Side-chain edits in a minibinder against a Eubacteriales alpha/beta hydrolase

The target is an alpha/beta hydrolase family protein from Eubacteriales, possibly a single domain of it. The site is a largely hydrophobic surface of strands and flanking helices, with charged loops at its rim.

Target sequence: MLFQTYGDRRNPAVLFFHAMGVTGASSEPIARYLQDRYFCILPTSTVYCEGQKYVSKADEVRQVEEYLKSQGVERLELVAASSIGADLAMAFLTGTKLPFIRK

Starting binder, 88 residues: SYDDDEDYDYVFIFEIGGQVQLPVYFRATHDRMLEIARDIAEAFLLANGAKSEVTYDVYDVDDEDTGEVVYIEAESDGLIVEVYVYRR

Backbone model:
Amino acid sequence: MLFQTYGDRRNPAVLFFHAMGVTGASSEPIARYLQDRYFCILPTSTVYCEGQKYVSKADEVRQVEEYLKSQGVERLELVAASSIGADLAMAFLTGTKLPFIRK
Amino acid sequence: SYDDDEDYDYVFIFEIGGQVQLPVYFRATHDRMLEIARDIAEAFLLANGAKSEVTYDVYDVDDEDTGEVVYIEAESDGLIVEVYVYRR
Repeated sequence: MLFQTYGDRRNPAVLFFHAMGVTGASSEPIARYLQDRYFCILPTSTVYCEGQKYVSKADEVRQVEEYLKSQGVERLELVAASSIGADLAMAFLTGTKLPFIRK
Repeated sequence: SYDDDEDYDYVFIFEIGGQVQLPVYFRATHDRMLEIARDIAEAFLLANGAKSEVTYDVYDVDDEDTGEVVYIEAESDGLIVEVYVYRR
């Protein structure tokens, strides 16, 4: 899985799931205008990553969680899904162990 | 009808030109929810070519049947982003 990021890692983290037929870069136009206030994280599903194989939605979620941990992201401010990307977003929201909402 | 210190689960639906763009899922206070909604609506407007300062109209809906609590209209340069806010 490939990850693009925009903004300072110390900002509130936001996660974008791309639509079918595109990559994480499809959310760059929005992330560009959020990066001053948010740490925007734009994963690209393994389906669209050269040299990678898709295994399952659960495996995609695991890769995202491992990436967030590797970047020191302990919580998410929000999860956004463009259009058809909501399926992976819903799988992430039901399977994640990260705190979704700050206290 | 909300408590300023209480967190709620919100879903945003953003529309541009009547086309649904992006559901957003999060938990926040009411005031933080409004800040997030304005930030994302501005980003959509700027990404679609708006250059002027964004104006916001915020409407309390409070529809218990649908769960819609707030409607926001963000406008810049004749472009409009509509935000439908639902409490879960």

The binder's second strand pairs with the target's backbone at Val79 and Ala81, while its first helix lies along the target from Pro29 to Tyr38 and reaches Glu77. All structures and outcomes here are computational predictions, and none comes from an experiment. Each candidate is made from, and compared with, the incumbent, the best design so far. Edits always refer to binder residues.

Would a candidate with Phe26Tyr and Arg32Thr outcompete the starting design? No, it is predicted to lose heavily. In the incumbent, Phe26 rests on target Leu78 and Arg32 forms a salt bridge with target Glu77. The candidate has no reliably modelled pose. Threonine cannot keep the charge pair, and tyrosine brings a hydroxyl to a nonpolar contact, so either edit could be responsible.

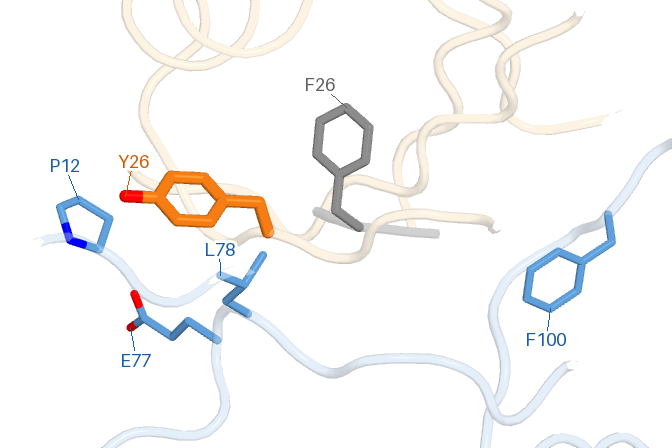
Phe26Tyr near target Glu77, Leu78 and Phe100, with the old side chain gray, the new one orange and target residues blue. Here and below, any dashes link polar atoms that lie close in one sampled model; some don't hold up in repeat predictions, and the text doesn't count them.

What is the expected effect of Asp9Thr with Leu22Pro? The pair is expected to diminish binding. Binder Asp9 only grazes target Ile101, whereas Leu22 nestles among target Phe16, Ala80, Ala81 and Ser82. Proline shortens that side chain and tends to distort strands, making it the likelier cause, but the new pose is uncertain and the edits are not separated.

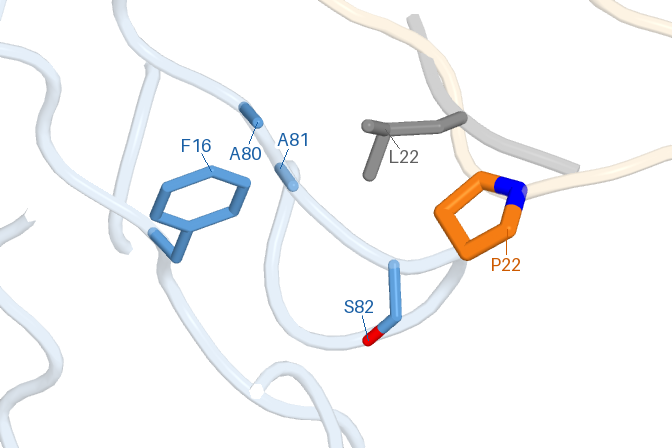
Leu22Pro beside target Phe16, Ala80, Ala81 and Ser82.

Does Leu22Arg weaken or strengthen the association? It weakens the predicted association. No dependable pose emerges, but the likely difficulty is that arginine carries a charge into the nonpolar patch by target Phe16 and Ala80. Leucine is readily buried there, while a charged group pays to shed its water.

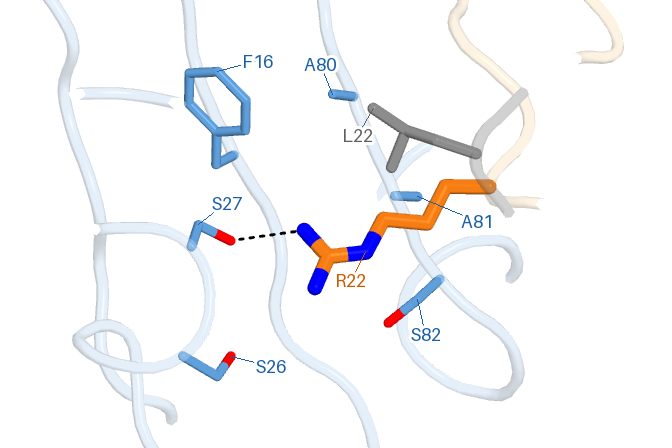
Leu22Arg with target Phe16, Ser26, Ser27 and Ala80.

Would Ile36Phe with Asp39Ala outcompete the incumbent? No, it is predicted to fall far behind. On the binder helix, Ile36 touches target Glu77, and Asp39 makes a salt bridge to target Arg37 and a hydrogen bond to Tyr38. Alanine can make neither polar link, and phenylalanine may crowd its neighbours, though the candidate cannot be placed well enough to tell.

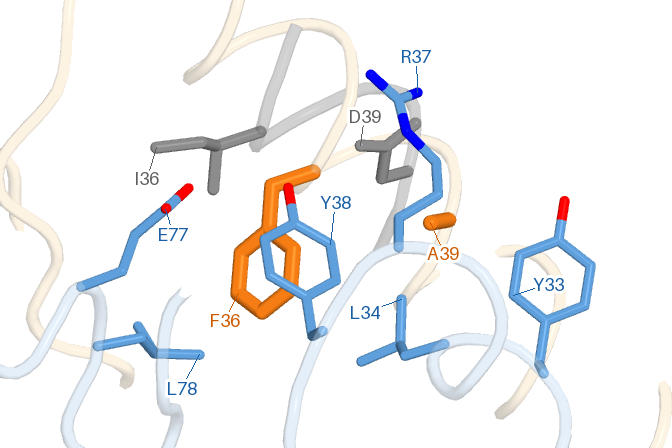
Ile36Phe and Asp39Ala near target Arg37, Tyr38 and Glu77.

What should Arg32Asn with Ala47His do to binding? They are expected to diminish it greatly. Neutral asparagine gives up the salt bridge to target Glu77, and histidine puts a ring where a methyl group fits against target Pro29 and Tyr33. With the new contacts unresolved, lost attraction and crowding are both plausible.

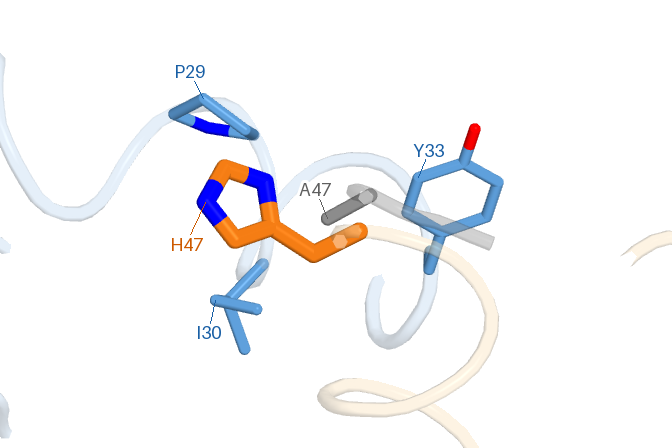
Ala47His beside target Pro29, Ile30 and Tyr33.

Do Val24Pro and Leu46Tyr weaken or strengthen the association? They weaken it sharply in the prediction, leaving no convincing pose. Binder Val24 lies against target Leu78, and binder Leu46 against target Tyr33. Proline removes a backbone NH in the middle of the pairing strand and may disrupt the sheet, although the bulkier tyrosine could share the blame.

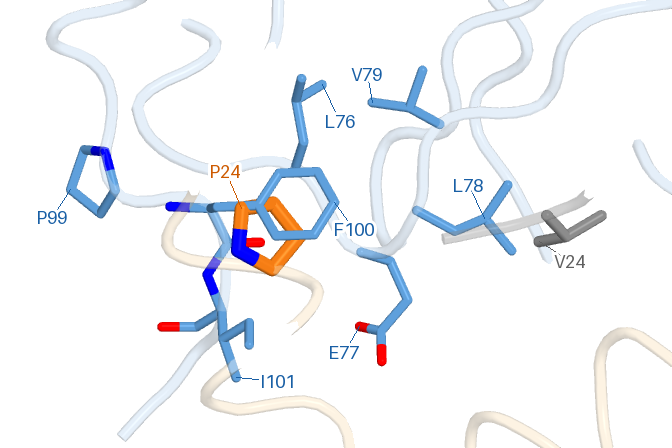
Val24Pro laid onto the incumbent's pose, near target Glu77, Leu78 and Val79.

Would Leu22Arg with Arg32His outcompete the incumbent? No, it is predicted to lose by a wide margin. The edits disturb both the packing at target Phe16 and the salt bridge to target Glu77, and the resulting pose is unclear. Since Leu22Arg alone costs less, the shorter, mostly neutral histidine probably adds a penalty of its own.

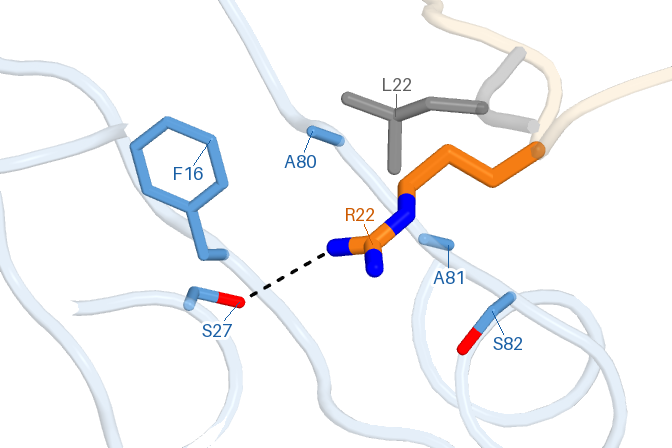
Leu22Arg among target Phe16, Ser27, Ala80 and Ser82.

What is the expected effect of Ile36Val? It is expected to leave binding about the same. Valine is one carbon smaller, and where isoleucine presses on target Glu77, it only brushes target Tyr38, Glu77 and Leu78. That extra packing seems dispensable. The starting design remains the incumbent.

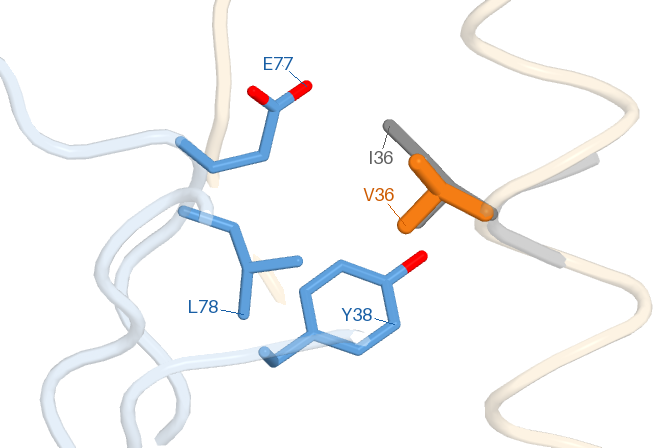
Ile36Val beside target Tyr38, Glu77 and Leu78.

Do Phe26Met and Leu46Arg weaken or strengthen the association? They strengthen the predicted association, and both enter the new incumbent. The partners are unchanged: binder residue 26 meets target Leu78, and residue 46 meets target Tyr33. Flexible methionine may settle more easily than a rigid ring, and arginine can lie along an aromatic face, but these contacts do not show which edit helps.

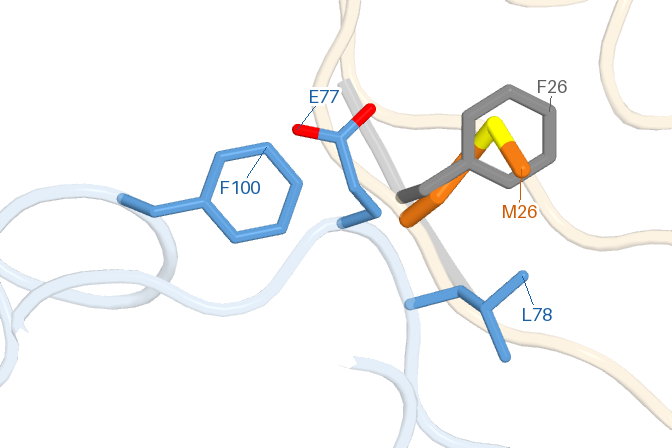
Phe26Met near target Glu77, Leu78 and Phe100.

Would Ala43Leu with Phe44Leu outcompete this incumbent? No, it is predicted to bind far less well, with no settled pose. Binder Ala43 fits against target Tyr33 and Leu34, and binder Phe44 covers target Ile30. Both replacements are hydrophobic, so shape is the probable issue: one adds bulk between the helices, and the other removes an aromatic surface.

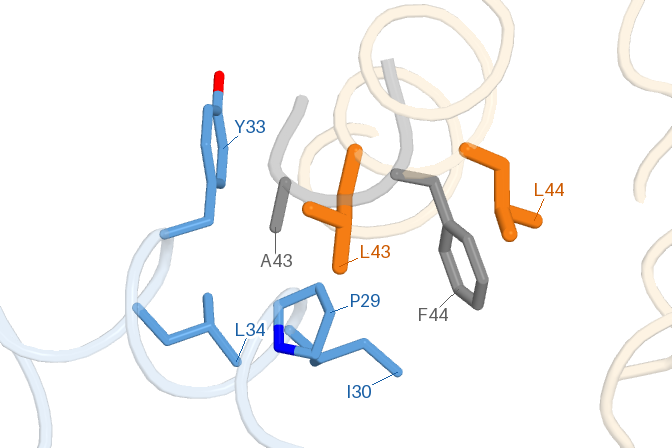
Ala43Leu and Phe44Leu facing target Pro29, Ile30, Tyr33 and Leu34.

How are Val24Tyr and Ile40Trp expected to affect binding? They are expected to diminish it severely. In the incumbent, Val24 contacts target Leu78 and Ala80, while Ile40 lightly meets target Leu34 and Leu78. Two large rings may overfill this shared space, although there is no trustworthy pose to confirm it.

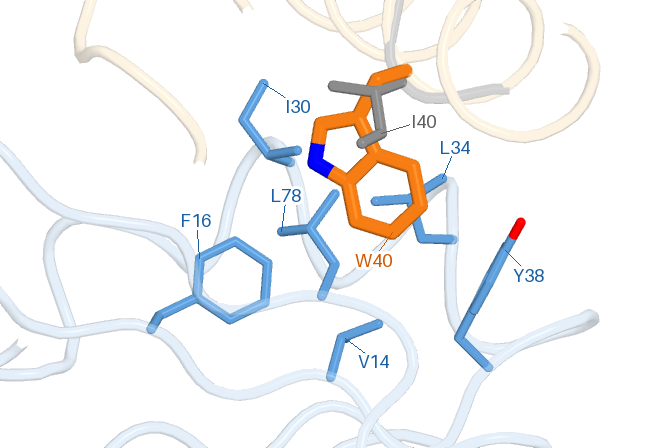
Ile40Trp among target Phe16, Leu34, Tyr38 and Leu78.

Do Ile36Val and Arg46Leu weaken or strengthen the association? They strengthen it in the prediction, giving an incumbent that differs from the start by Phe26Met and Ile36Val. Leucine keeps the contact with target Tyr33. Valine eases away from target Tyr38 and Glu77, and binder Met26 now reaches Glu77. Because Ile36Val alone changes little, the comparison suggests that Met26 contributes, perhaps by using the room valine leaves.

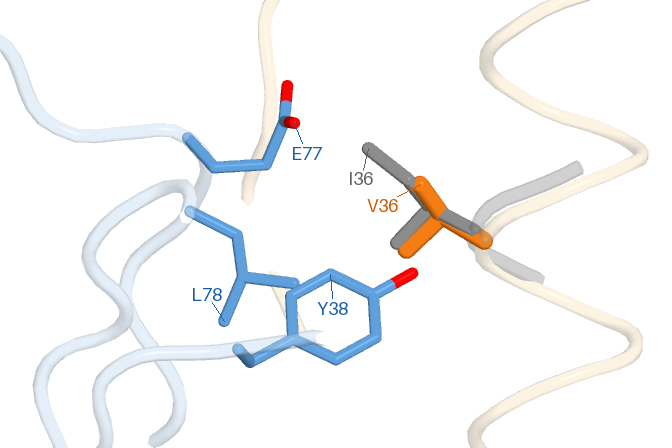
Ile36Val with target Tyr38, Glu77 and Leu78.

Would Leu22Thr with Arg32Phe outcompete the incumbent? No, a large loss is predicted. Threonine offers less nonpolar surface than leucine to target Phe16, Ala80 and Ala81, and phenylalanine has no charge to pair with target Glu77. The candidate's placement is uncertain, and the two costs cannot be told apart.

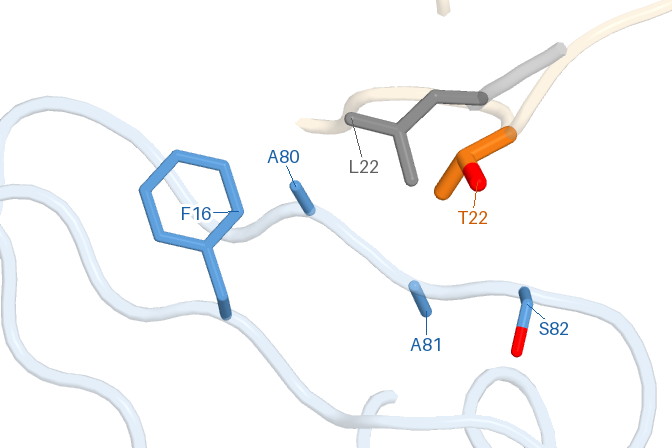
Leu22Thr beside target Phe16, Ala80, Ala81 and Ser82.

What is the expected effect of Arg32Glu? It is expected to diminish binding greatly. The salt bridge to target Glu77 disappears, and the glutamate pairs with target Arg102 instead. The new bridge is evidently no substitute, perhaps because an acid now sits near Glu77. This single edit is the most direct evidence that binder Arg32 matters.

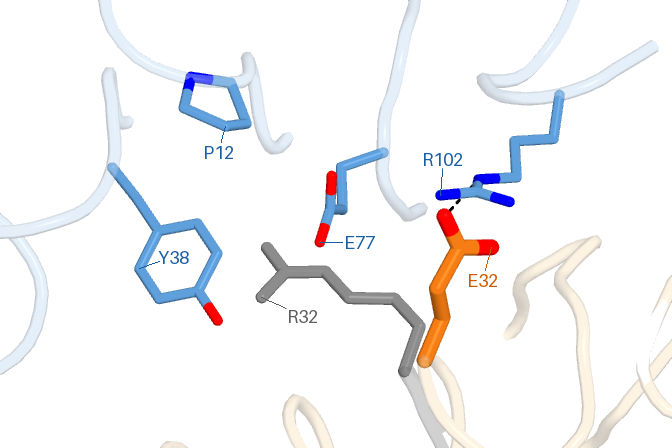
Arg32Glu near target Tyr38, Glu77 and Arg102.

Do Leu22Ser and Arg32Lys weaken or strengthen the association? They weaken the modelled association severely. Lysine preserves the bridge to target Glu77, and binder Arg27 gains a contact with target Phe100. Serine, however, touches only target Ser82, abandoning Phe16, Ala80 and Ala81. Lost hydrophobic packing is the likelier explanation, though lysine may also be an imperfect stand-in for arginine.

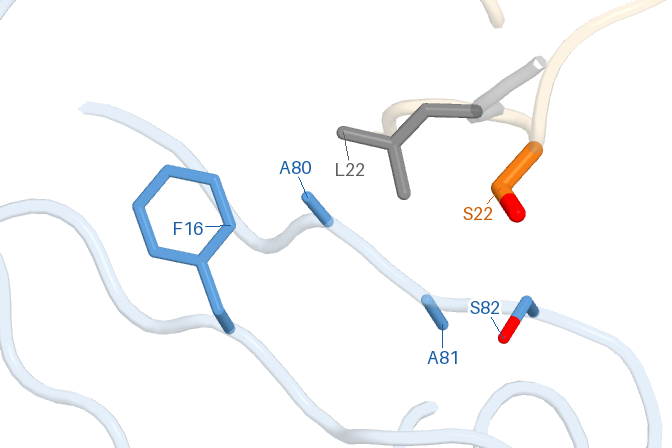
Leu22Ser with target Phe16, Ala80, Ala81 and Ser82.

Would Phe44Met with Leu46Arg outcompete the incumbent? Plausibly not; they are predicted to be evenly matched, so neither edit is kept. Methionine only skims target Ile30, which phenylalanine covers, while arginine maintains the contact with target Tyr33. Binder Ala47 loses its hold on that tyrosine, and binder Tyr25 picks up target Met90. These shifts may offset one another, or each may matter little.

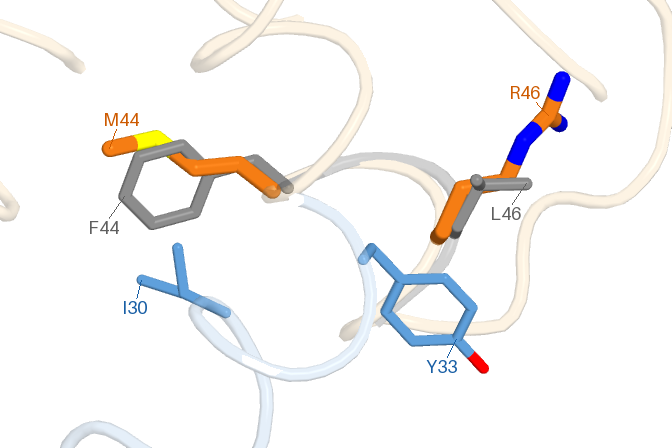
Leu46Arg and Phe44Met beside target Ile30 and Tyr33.

What should Asp7Ser do to binding? It is expected to have no appreciable effect, and the incumbent stays. Neither side chain makes a lasting target contact from this spot on the binder's first strand, which probably explains why removing the charge changes so little.

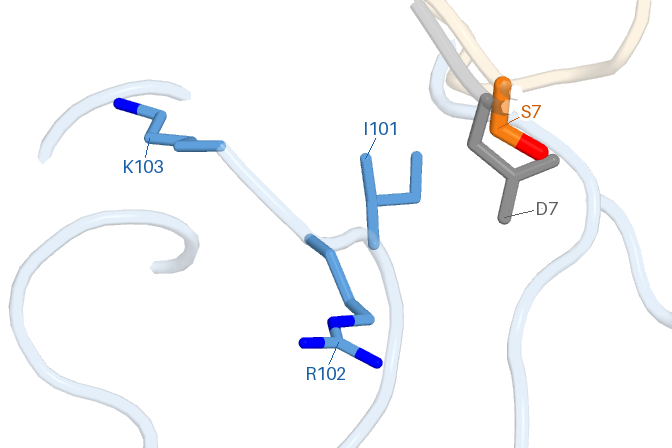
Asp7Ser with target Ile101, Arg102 and Lys103.

Does Pro23Thr weaken or strengthen the association? It greatly strengthens the predicted association and joins the incumbent. Threonine keeps the backbone hydrogen bond to target Ala81 but loses proline's packing there, and binder Tyr25 gains contact with target Met90. Those changes hardly explain so large an effect. A reasonable inference is that threonine, which favors strands and has the backbone NH that proline lacks, steadies the pairing strand.

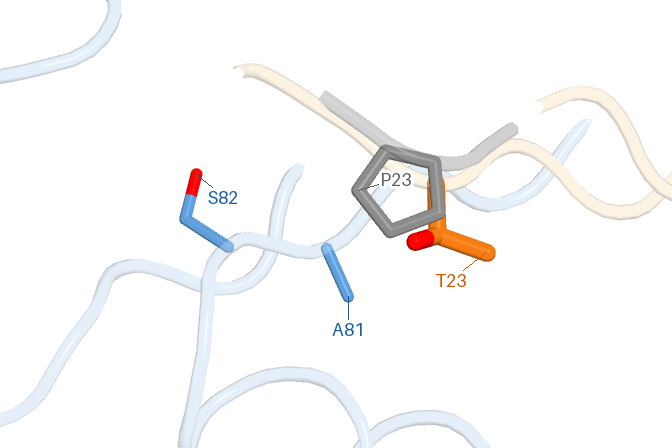
Pro23Thr beside target Ala81 and Ser82.

Would Tyr25Asn outcompete the incumbent? Plausibly not; their predicted binding is about equal, and tyrosine stays. Asparagine gives up the contact with target Met90 but still meets target Leu93 and keeps the backbone hydrogen bond to Val79. The backbone pairing thus seems to matter more here than the aromatic ring.

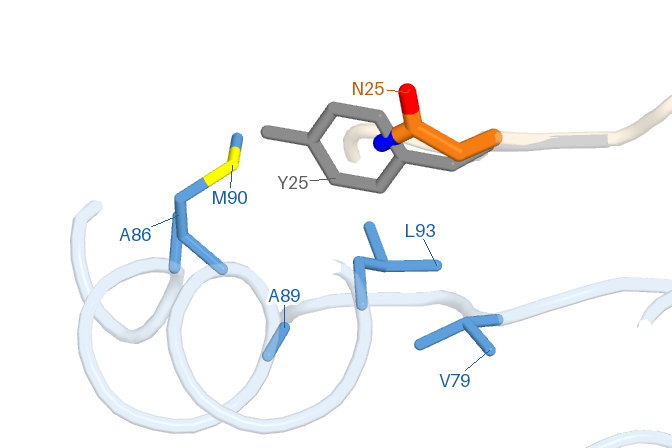
Tyr25Asn near target Val79, Met90 and Leu93.

The best design overall carries Pro23Thr, Phe26Met and Ile36Val. It is predicted to bind far better than the start, and its interface is modelled with confidence.

Its sequence: SYDDDEDYDYVFIFEIGGQVQLTVYMRATHDRMLEVARDIAEAFLLANGAKSEVTYDVYDVDDEDTGEVVYIEAESDGLIVEVYVYRR

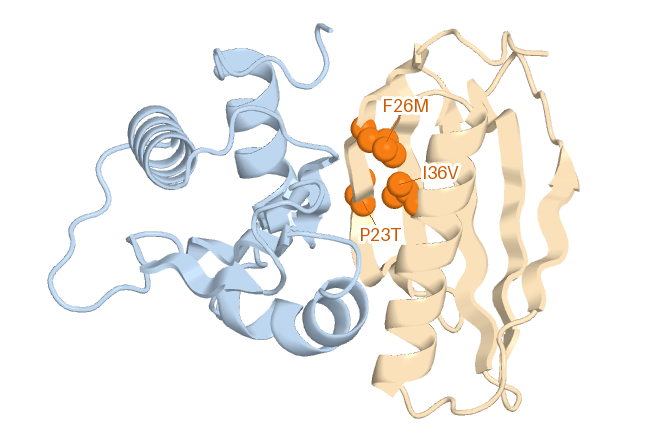
The whole complex, with the target pale blue, the binder pale orange and the side chains that differ from the start as orange spheres.

Against this target, the predictions favor a regular binder strand that pairs with target Val79 and Ala81, with threonine much preferred to proline at binder position 23. Hydrophobic side chains line that strand: Leu22 against target Phe16, Val24 against target Leu78 and Ala80, and flexible Met26 against target Glu77 and Leu78.

On the binder helix, they favor a positive Arg32 facing target Glu77. They also support an acidic Asp39 by target Arg37 and Tyr38, a moderately sized Ile40, and small alanines at 43 and 47 against the target helix, though that evidence comes only from paired edits. Binder positions 7, 25, 36, 44 and 46 each tolerate at least one alternative.

The changes to avoid are proline in the pairing strand, polar or charged residues at binder position 22, loss or reversal of the charge at 32, and probably extra bulk where the binder already fits closely against the target.